# Substitutions in a nanobody against the opus reverse transcriptase domain

The target is the reverse transcriptase domain of the retrovirus-related Pol polyprotein from the Drosophila melanogaster transposon opus.

Target sequence: LQDGIIRPSNSPYNSPIWIVPKKPKPNGEKQYRMVVDFKRLNTVTIPDTYPIPDINATLASLGNAKYFTTLDLTSGFHQIHMKESDIPKTAFSTLNGKYEFLRLPFGLKNAPAIFQRMIDDILREHIGKVCYVYIDDIIVFSEDYDTHWKNLRLVLASLSKANLQVNLEKSHFLDTQVEFLGYIV

Starting nanobody (VHH): EVQLVESGGGVVQPGGSLRLSCAASGSLSIMDVLYWYRQAAGIERELIATILKPDLTLYVDSVKGRFTISRDNSENTMYLQMNSLRAEDTGLYYCAAKRVSGGEKYLYWGQGTLVTVSS

Backbone model:
């Protein structure tokens, strides 16, 4: 059991699990991980219609900007608490018992929309002014050099206050040209 | 043109400490982002710590709480204080700096200093 991610379940829901081998440790010790298959749950899940931004409109809004920083929030899904009424729906069975997720698991149909809603709330006062958000990708933009550092610190402070971590290796600080969602800006 | 030169690498026992230095041939204060990377044998170079202007520090999880990046602009030197060293910290450590000027970005790399953690 992982701390705070899953708990024992009495739910009528059940998703199957798979045990997948991992790369062995250097000492030759075999490693395994559990993967939950939410395919059946996804077919009965009501789609979340929360708007995810139109990429073309977002890119057009960046036309005045000269400095950019892209931030990646790769691990953010696991930081999202499941809504209490939805936790039983994520139930899965193992040989040792039945469990359910307390945090947003990978593979749920509505995960992108749920994440977008949360990030929009955290960055509400900044979106459109100093940054745009597309799921776990954030672009901070500015017209001038000194303002860029102010804008970046505002976004980073909001994320830190919400306990969201930035993936440093996938983030790019202070560029004059940036690839965002497959586009070069 | 700025040159970066690392020093302070060496052999240390597990649990020990080292302080790496990265001296710049020019003004370090004009750099927009400062970095430390490391590269273990057979693995790609990985970013481990960064300083954003003016002094916001960020770390990857594997070194957070054990390593501290800092700089001294009066000495044109940045540092990496490494505490509680482990065998997996063994590798070649590089400093780097980024500057954006005139619409162009410039990235400067050091040559690397070797850190070996062994009992």
């Amino acid at each position: 059991l992982q701390d705070g991610i899953i708990r024992p379940s009495n739910s009528p829901y059940n998703s199957p699990i798979w045990i997948v081998p991992k790369k062995p440790k250097p000492n030759g010790e075999k490693q395994y991980r559990m993967v939950v298959d939410f395919k059946r749950l996804n077919t009965v899940t009501i789609p979340d219609t929360y708007p995810i931004p139109d990429i073309n409109a977002t890119l057009a809004s960046l036309g005045n900007a000269k400095y950019f920083t892209t931030l990646d929030l790769t691990s953010g899904f696991h930081q999202i608490h499941m809504k209490e009424s939805d936790i039983p729906k994520t139930a899965f069975s193992t040989l040792n018992g039945k469990y359910e997720f307390l945090r947003l698991p990978f593979g749920l149909k509505n995960a992108p929309a749920i994440f977008q809603r949360m990030i929009d709330d955290i960055l509400r006062e900044h979106i459109g002014k100093v940054c745009y958000v597309y799921i776990d990708d954030i672009i901070v933009f500015s017209e001038d050099y000194d303002t860029h550092w102010k804008n970046l610190r505002l976004v980073l402070a909001s994320l830190s206050k919400a306990n969201l971590q930035v993936n440093l290796e996938k983030s790019h600080f202070l560029d004059t040209q940036v690839e965002f969602l497959g586009y070069i800006v | 043109e700025v040159q970066l030169v690392e020093s302070g690498g060496g052999v240390v026992q597990p649990g020990g400490s080292l302080r790496l230095s990265c001296a710049a041939s020019g003004s370090l204060s004009i750099m927009d982002v400062l970095y430390w990377y490391r590269q273990a044998a057979g693995i790609e170079r990985e970013l481990i710590a960064t300083i954003l202007k003016p002094d916001l520090t960020l770390y990857v999880d594997s070194v957070k709480g054990r390593f501290t990046i800092s700089r001294d602009n009066s000495e044109n030197t940045m540092y990496l204080q490494m505490n509680s060293l482990r065998a997996e910290d063994t590798g070649l450590y590089y400093c780097a700096a980024k500057r954006v000027s005139g619409g162009e970005k410039y990235l400067y790399w050091g040559q690397g200093t070797l850190v070996t953690v062994s009992s």

The target site spans helical residues, including Y145, W149, R153, L156 and L168, and a strand carrying F173, L174 and D175. At the start, the binder's CDR2 covers much of this largely hydrophobic surface, while CDR1 meets Y145 and CDR3 meets the strand.

All structures and binding effects here are computed, and none has been tested experimentally. Numbering is sequential along each chain, not by an antibody scheme. Each step is compared with the parent sequence, the best design up to that point.

## Step 1: M to I at position 31, S to V at position 101

This form is predicted to perform worse against the target than the parent sequence, which stays. Neither original residue holds a steady target contact, and the variant cannot be placed reliably, so contacts do not explain the loss.

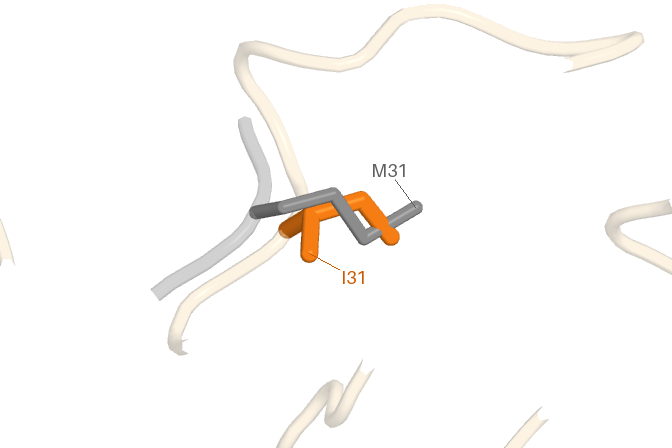
M to I at position 31, with no target residue near enough to draw; close-ups show old side chains gray, new ones orange and target residues blue. Throughout, dashed lines are the polar contacts of just the one model drawn; the text follows the consensus of the predictions, so the two can differ.

## Step 2: V to F at position 33, L to I at position 52

These substitutions are predicted to make the binder less potent, and are dropped. In the parent sequence, L52 rests against target W149 and F173, which binder V33 only grazes. The variant's pose is uncertain, but added bulk or altered branching may fit these rings poorly.

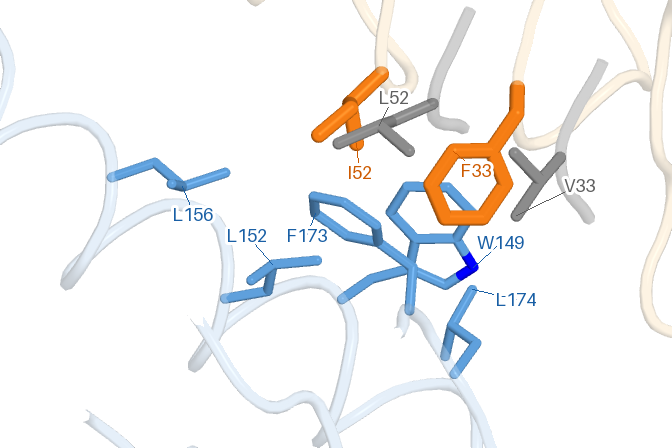
Substitutions at positions 33 and 52, with target W149, F173 and L174.

## Step 3: V to I at position 33, K to G at position 53, P to E at position 54

The computed outcome is a gain in binding, and this becomes the parent sequence. Binder I33, one carbon larger than valine, turns a glancing contact into packing against target W149, F173 and L174. Binder G53 gives up lysine's hydrogen bond to target Y145, and E54 loses proline's contact with target R153.

Meanwhile, binder D55 gains a salt bridge to R153, and binder K98 a hydrogen bond to the target's L174 backbone. Fuller packing and a more flexible CDR2 may both contribute.

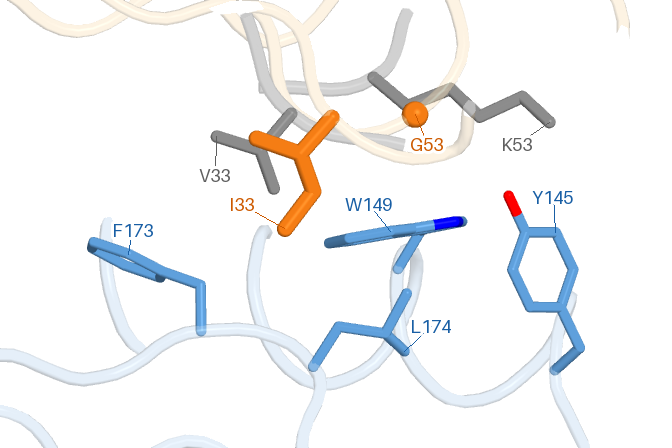
Substitutions at positions 33 and 53, with target Y145, W149, F173 and L174.

## Step 4: S to R at position 101, G to D at position 102, K to R at position 105

Following these substitutions, the modeled complex is about equally stable, so the parent sequence stays. Binder R105 preserves lysine's salt bridge to target D175, while positions 101 and 102 still find no steady partner. Binder I33 loses its packing against target W149.

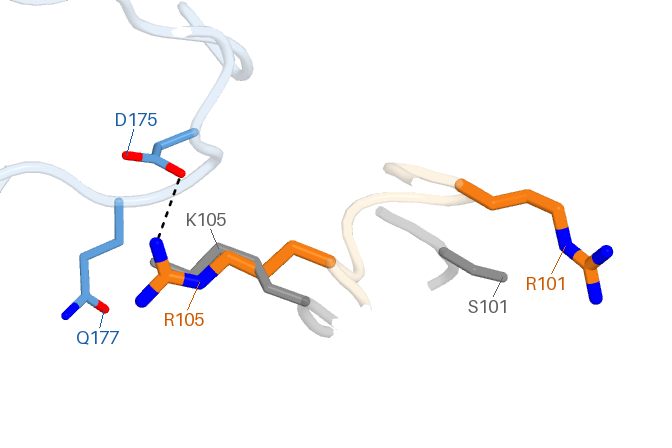
Substitutions at positions 101 and 105, with target D175 and Q177.

## Step 5: S to R at position 101, K to R at position 105

Predicted binding improves slightly, and both arginines are carried forward. Binder position 101, previously unengaged, now lies against target Y145. Binder R105 trades the salt bridge with target D175 for a hydrogen bond to the Q177 backbone. Only binder D102 separates step 4 from this variant, so it appears to cancel the small benefit.

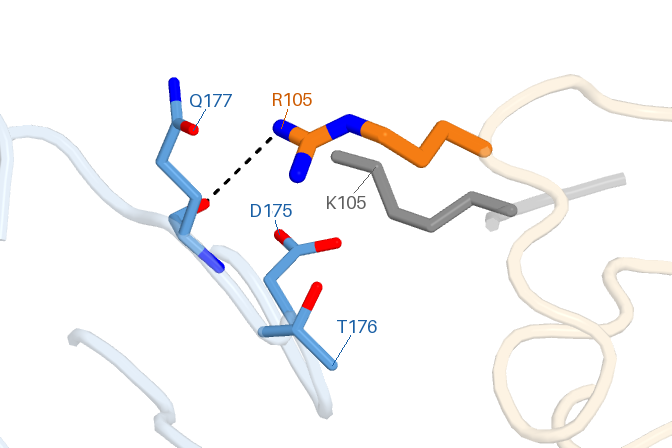
K to R at position 105, with target D175, T176 and Q177.

## Step 6: D to W at position 55, L to F at position 58, R to W at position 101

This form is predicted to perform far worse than the parent sequence and is discarded. It removes the binder's charge partner for target R153 and enlarges the leucine seated against target L156, L168 and F173. No dependable pose emerges, so lost pairing and crowding are only possible causes.

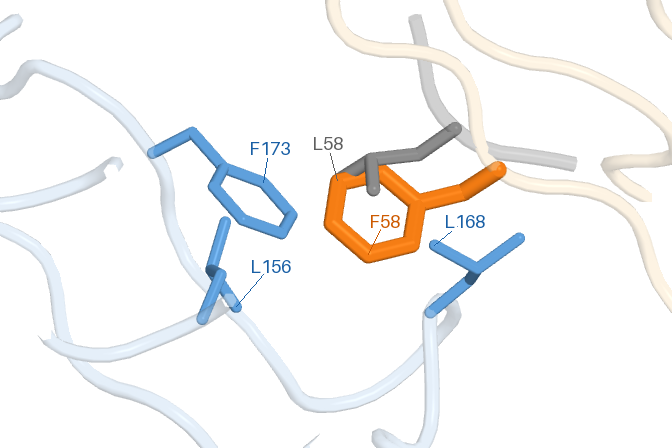
L to F at position 58, with target L156, L168 and F173.

## Step 7: I to G at position 30, R to S at position 101

The pair is expected to weaken binding and is not kept. Binder position 30 has no steady contact either way, while the short S101 loses arginine's contact with target Y145. Binder L56 and L58 also slip off target L152 and L156, respectively, so the cost may be partly indirect.

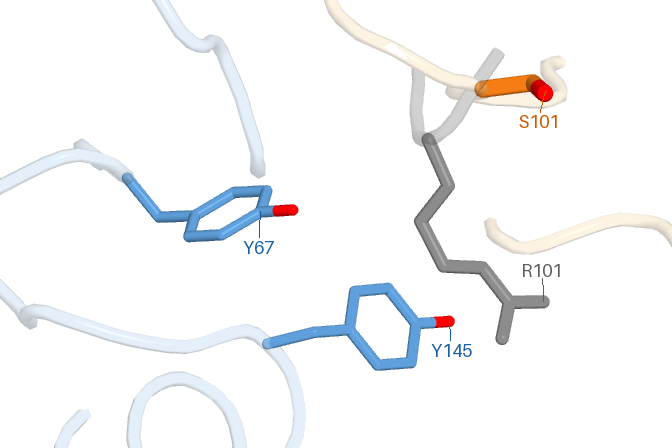
R to S at position 101, with target Y67 and Y145.

## Step 8: I to S at position 30, D to N at position 32, I to V at position 33

The outcome is a predicted loss of binding, and the parent sequence stays. Binder N32 keeps aspartate's hydrogen bond to target Y145, and binder position 30 remains unengaged. Packing by binder position 33 shifts from target F173 to W149 and L174, while binder R101 leaves Y145. No single cause stands out.

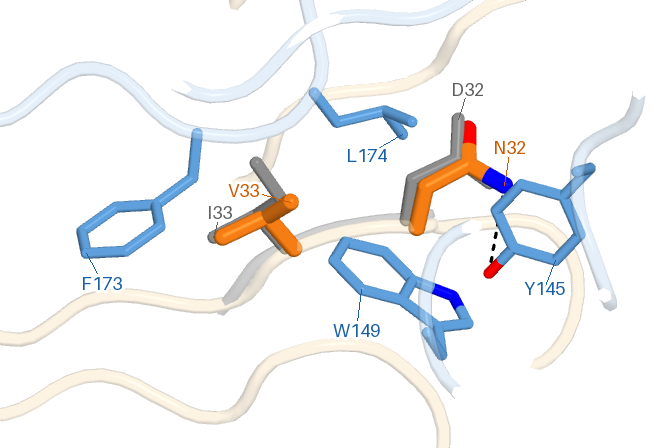
Substitutions at positions 32 and 33, with target Y145, W149, F173 and L174.

## Step 9: L to F at position 52, R to T at position 105

With these substitutions, the modeled complex is far less stable, and neither is kept. The variant has no reliable placement. Phenylalanine may crowd target W149 and F173, where leucine fits, and threonine may be too short to replace arginine's bond to the target's Q177 backbone.

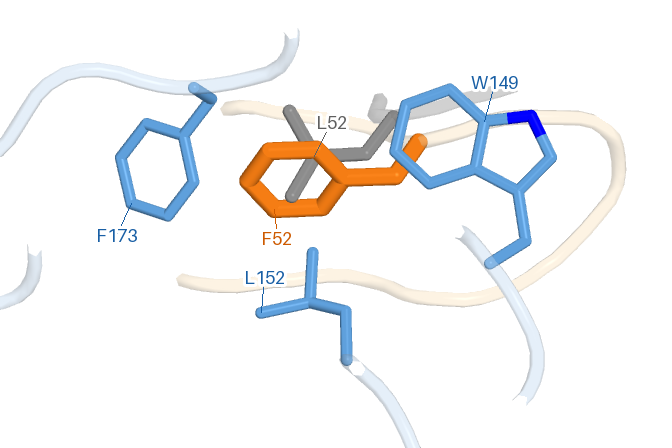
L to F at position 52, with target W149, L152 and F173.

## Step 10: M to L at position 31, G to D at position 53

Predicted binding is essentially unchanged, and the parent sequence stays. Binder position 31 remains unengaged. Where glycine only brushes the target, D53 lies against target W149 and forms a salt bridge with R153. The cost of stripping water from the carboxylate may offset these additions.

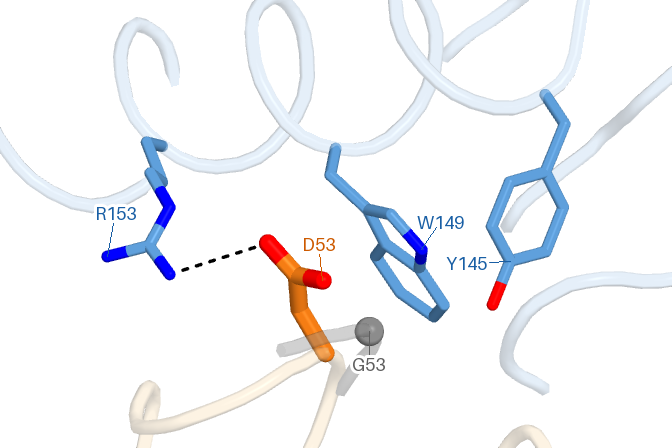
G to D at position 53, with target Y145, W149 and R153.

## Step 11: I to V at position 33, E to K at position 54

This form is predicted to perform on a par with the parent sequence and is not adopted. Binder V33 only skims target F173, where isoleucine packs. Binder position 54 has no steady partner with either charge, which may explain why the reversal is tolerated.

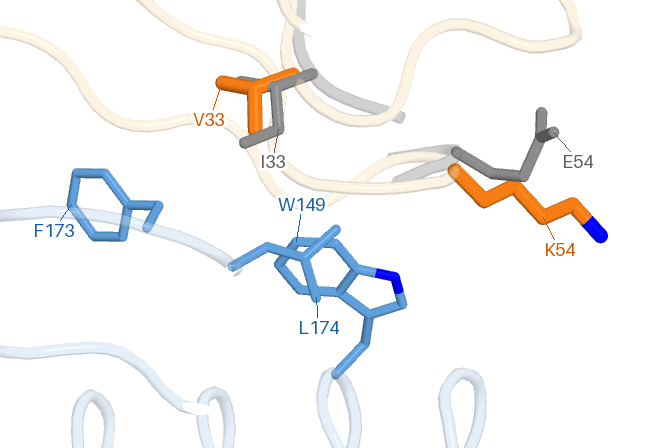
Substitutions at positions 33 and 54, with target W149, F173 and L174.

## Step 12: V to H at position 100, R to K at position 101

These substitutions are expected to make the binder far less potent, and are dropped. In the parent sequence, V100 sits against target Y67 and L174, and R101 against target Y145. The new contacts are uncertain, but a larger, polar histidine may suit valine's hydrophobic niche poorly.

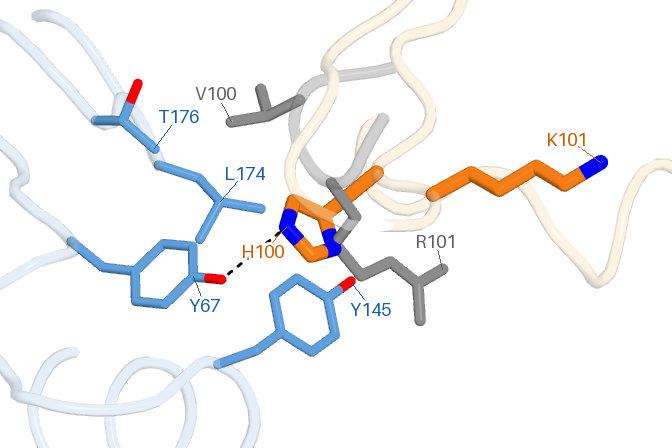
Substitutions at positions 100 and 101, with target Y67, Y145 and L174.

## Step 13: D to V at position 32, L to W at position 52, L to I at position 58

The computed outcome is a large loss of binding, and the parent sequence stays. Valine cannot make aspartate's side-chain hydrogen bond to target Y145, and both binder leucines around target F173 are replaced. Without a trustworthy pose or single substitutions, the effects cannot be separated.

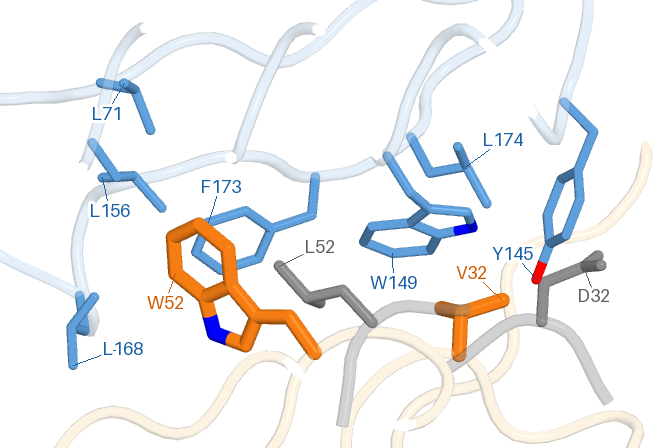
Substitutions at positions 32 and 52, with target Y145, W149, F173 and L174.

## Step 14: I to G at position 30, I to V at position 33, G to R at position 103

After these substitutions, the modeled complex is about as stable as before, and none is kept. Binder positions 30 and 103 remain without steady contacts, and V33 again loosens the packing against target F173. A new hydrogen bond from binder R105 to target T176 may compensate.

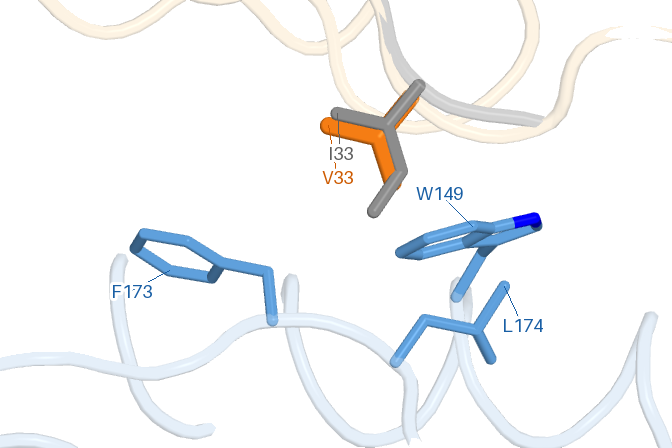
I to V at position 33, with target W149, F173 and L174.

## Step 15: R to M at position 101, R to Q at position 105

Predicted binding holds about level, so the parent sequence stays. Binder M101 loses the contact with target Y145. Binder Q105 exchanges the bond to target Q177 for one to T176 and rests against D175, suggesting that a neutral polar residue can also serve this stretch.

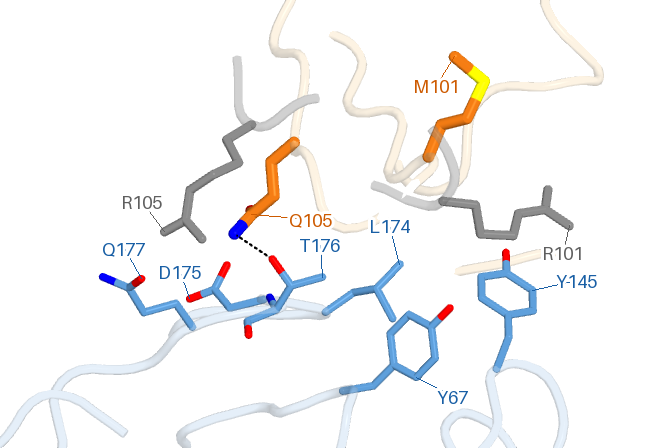
Substitutions at positions 101 and 105, with target Y145, D175, T176 and Q177.

## Step 16: D to M at position 32, L to M at position 58, Y to F at position 59

This form is predicted to perform far worse and is discarded. It cannot be placed with confidence. Losing binder D32's hydrogen bond to target Y145, or L58's fit against target L156, L168 and F173, seems a likelier cause than altering binder Y59, which hardly reaches L168.

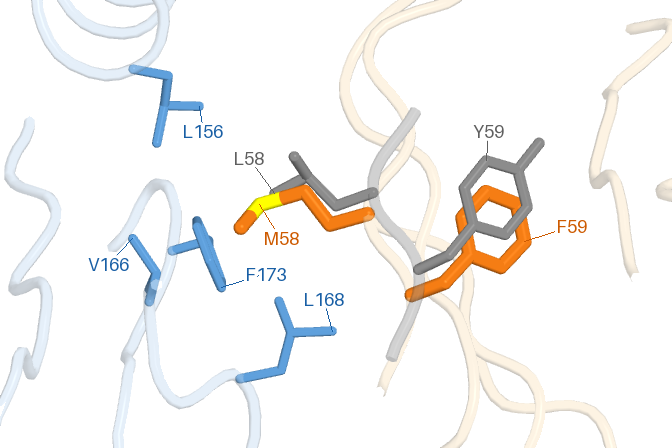
Substitutions at positions 58 and 59, with target L156, L168 and F173.

## Step 17: D to Y at position 55, R to W at position 101

The pair is expected to lower binding potency and is not kept. Binder Y55 hydrogen-bonds to target R153 and lies against it, but the salt bridge is gone. Binder W101 loses arginine's contact with target Y145. R153 may prefer a charged partner, though neither substitution is tested alone.

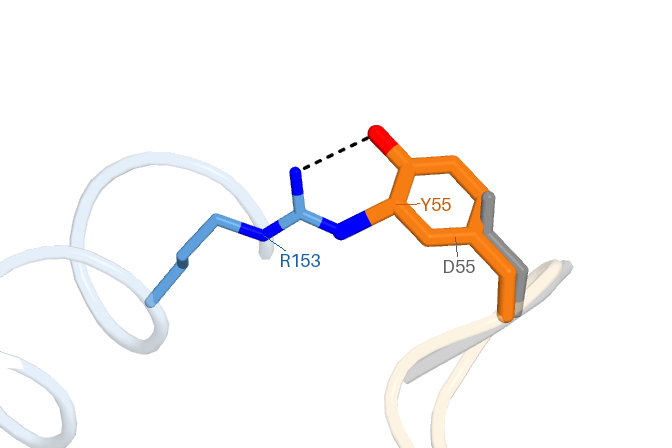
D to Y at position 55, with target R153.

## Step 18: Y to F at position 59, K to E at position 98

The outcome is a predicted gain in binding, and both substitutions are carried forward. Binder F59, like tyrosine, only grazes target L168. Binder E98 loses lysine's salt bridge to target D175, yet binder R105 gains hydrogen bonds to the target backbone at F173 and L174. Removing a nearby positive charge may let R105 settle onto the strand.

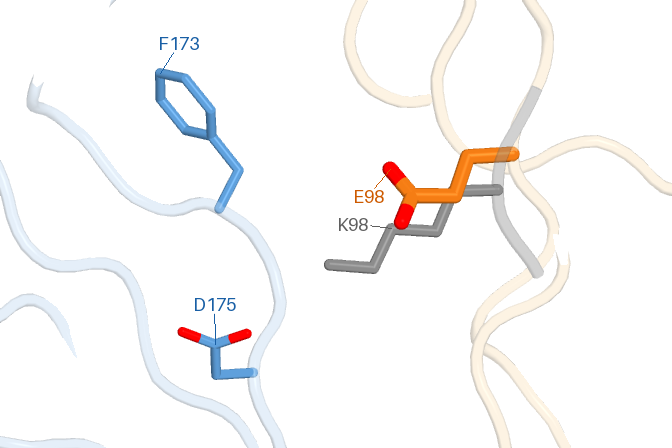
K to E at position 98, with target F173 and D175.

## Step 19: G to W at position 53, V to A at position 100

Following these substitutions, the modeled complex is less stable, and the parent sequence stays. Binder W53 packs against target Y145 and W149, which glycine scarcely reaches, and binder A100 still meets target L174. However, binder L56 and L58 both leave target L156, suggesting that the bulky ring displaces CDR2.

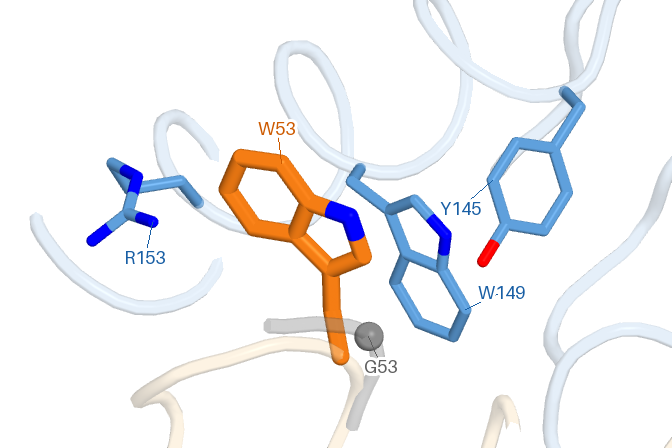
G to W at position 53, with target Y145, W149 and R153.

## The combined substitutions

The best design comes from step 18 and carries I33, G53, E54, F59, E98, R101 and R105. It is predicted to bind far better than the start, with moderate confidence in the modeled interface.

Final sequence: EVQLVESGGGVVQPGGSLRLSCAASGSLSIMDILYWYRQAAGIERELIATILGEDLTLFVDSVKGRFTISRDNSENTMYLQMNSLRAEDTGLYYCAAERVRGGERYLYWGQGTLVTVSS

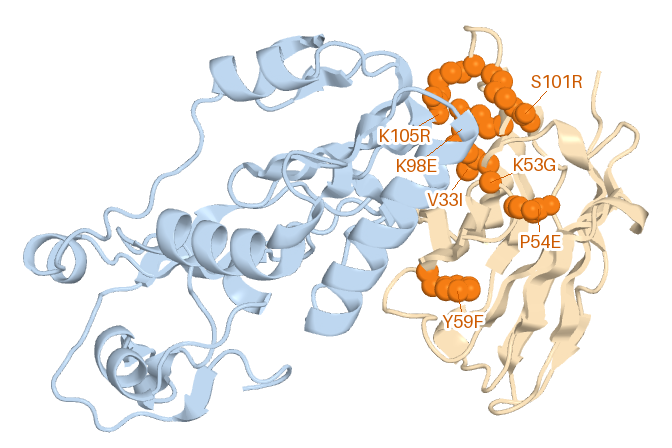
The final complex, with the target pale blue, the binder pale orange and side chains that differ from the start as orange spheres.

## What the target wants from a binder

The predictions favor medium-sized aliphatic side chains on the hydrophobic surface. Binder L52 covers target W149 and F173, binder L56 covers L152, R153 and L156, and binder L58 covers L156, L168 and F173. Binder I33, L47 and V100 extend this packing.

Around it, they favor a hydrogen-bonding residue at binder position 32 for target Y145 and aspartate at 55 for target R153. Arginine at 105, in the design carrying E98 and F59, bonds to the target's strand backbone and pairs with D175. Binder positions 54 and 103 appear tolerant.

The predictions argue against replacing binder L52, L58, D32, D55 or V100, and against large aromatics at 33 or 53. Every such variant fares worse, although each also carries other substitutions. An added contact seems worth little if it disturbs the existing leucine packing.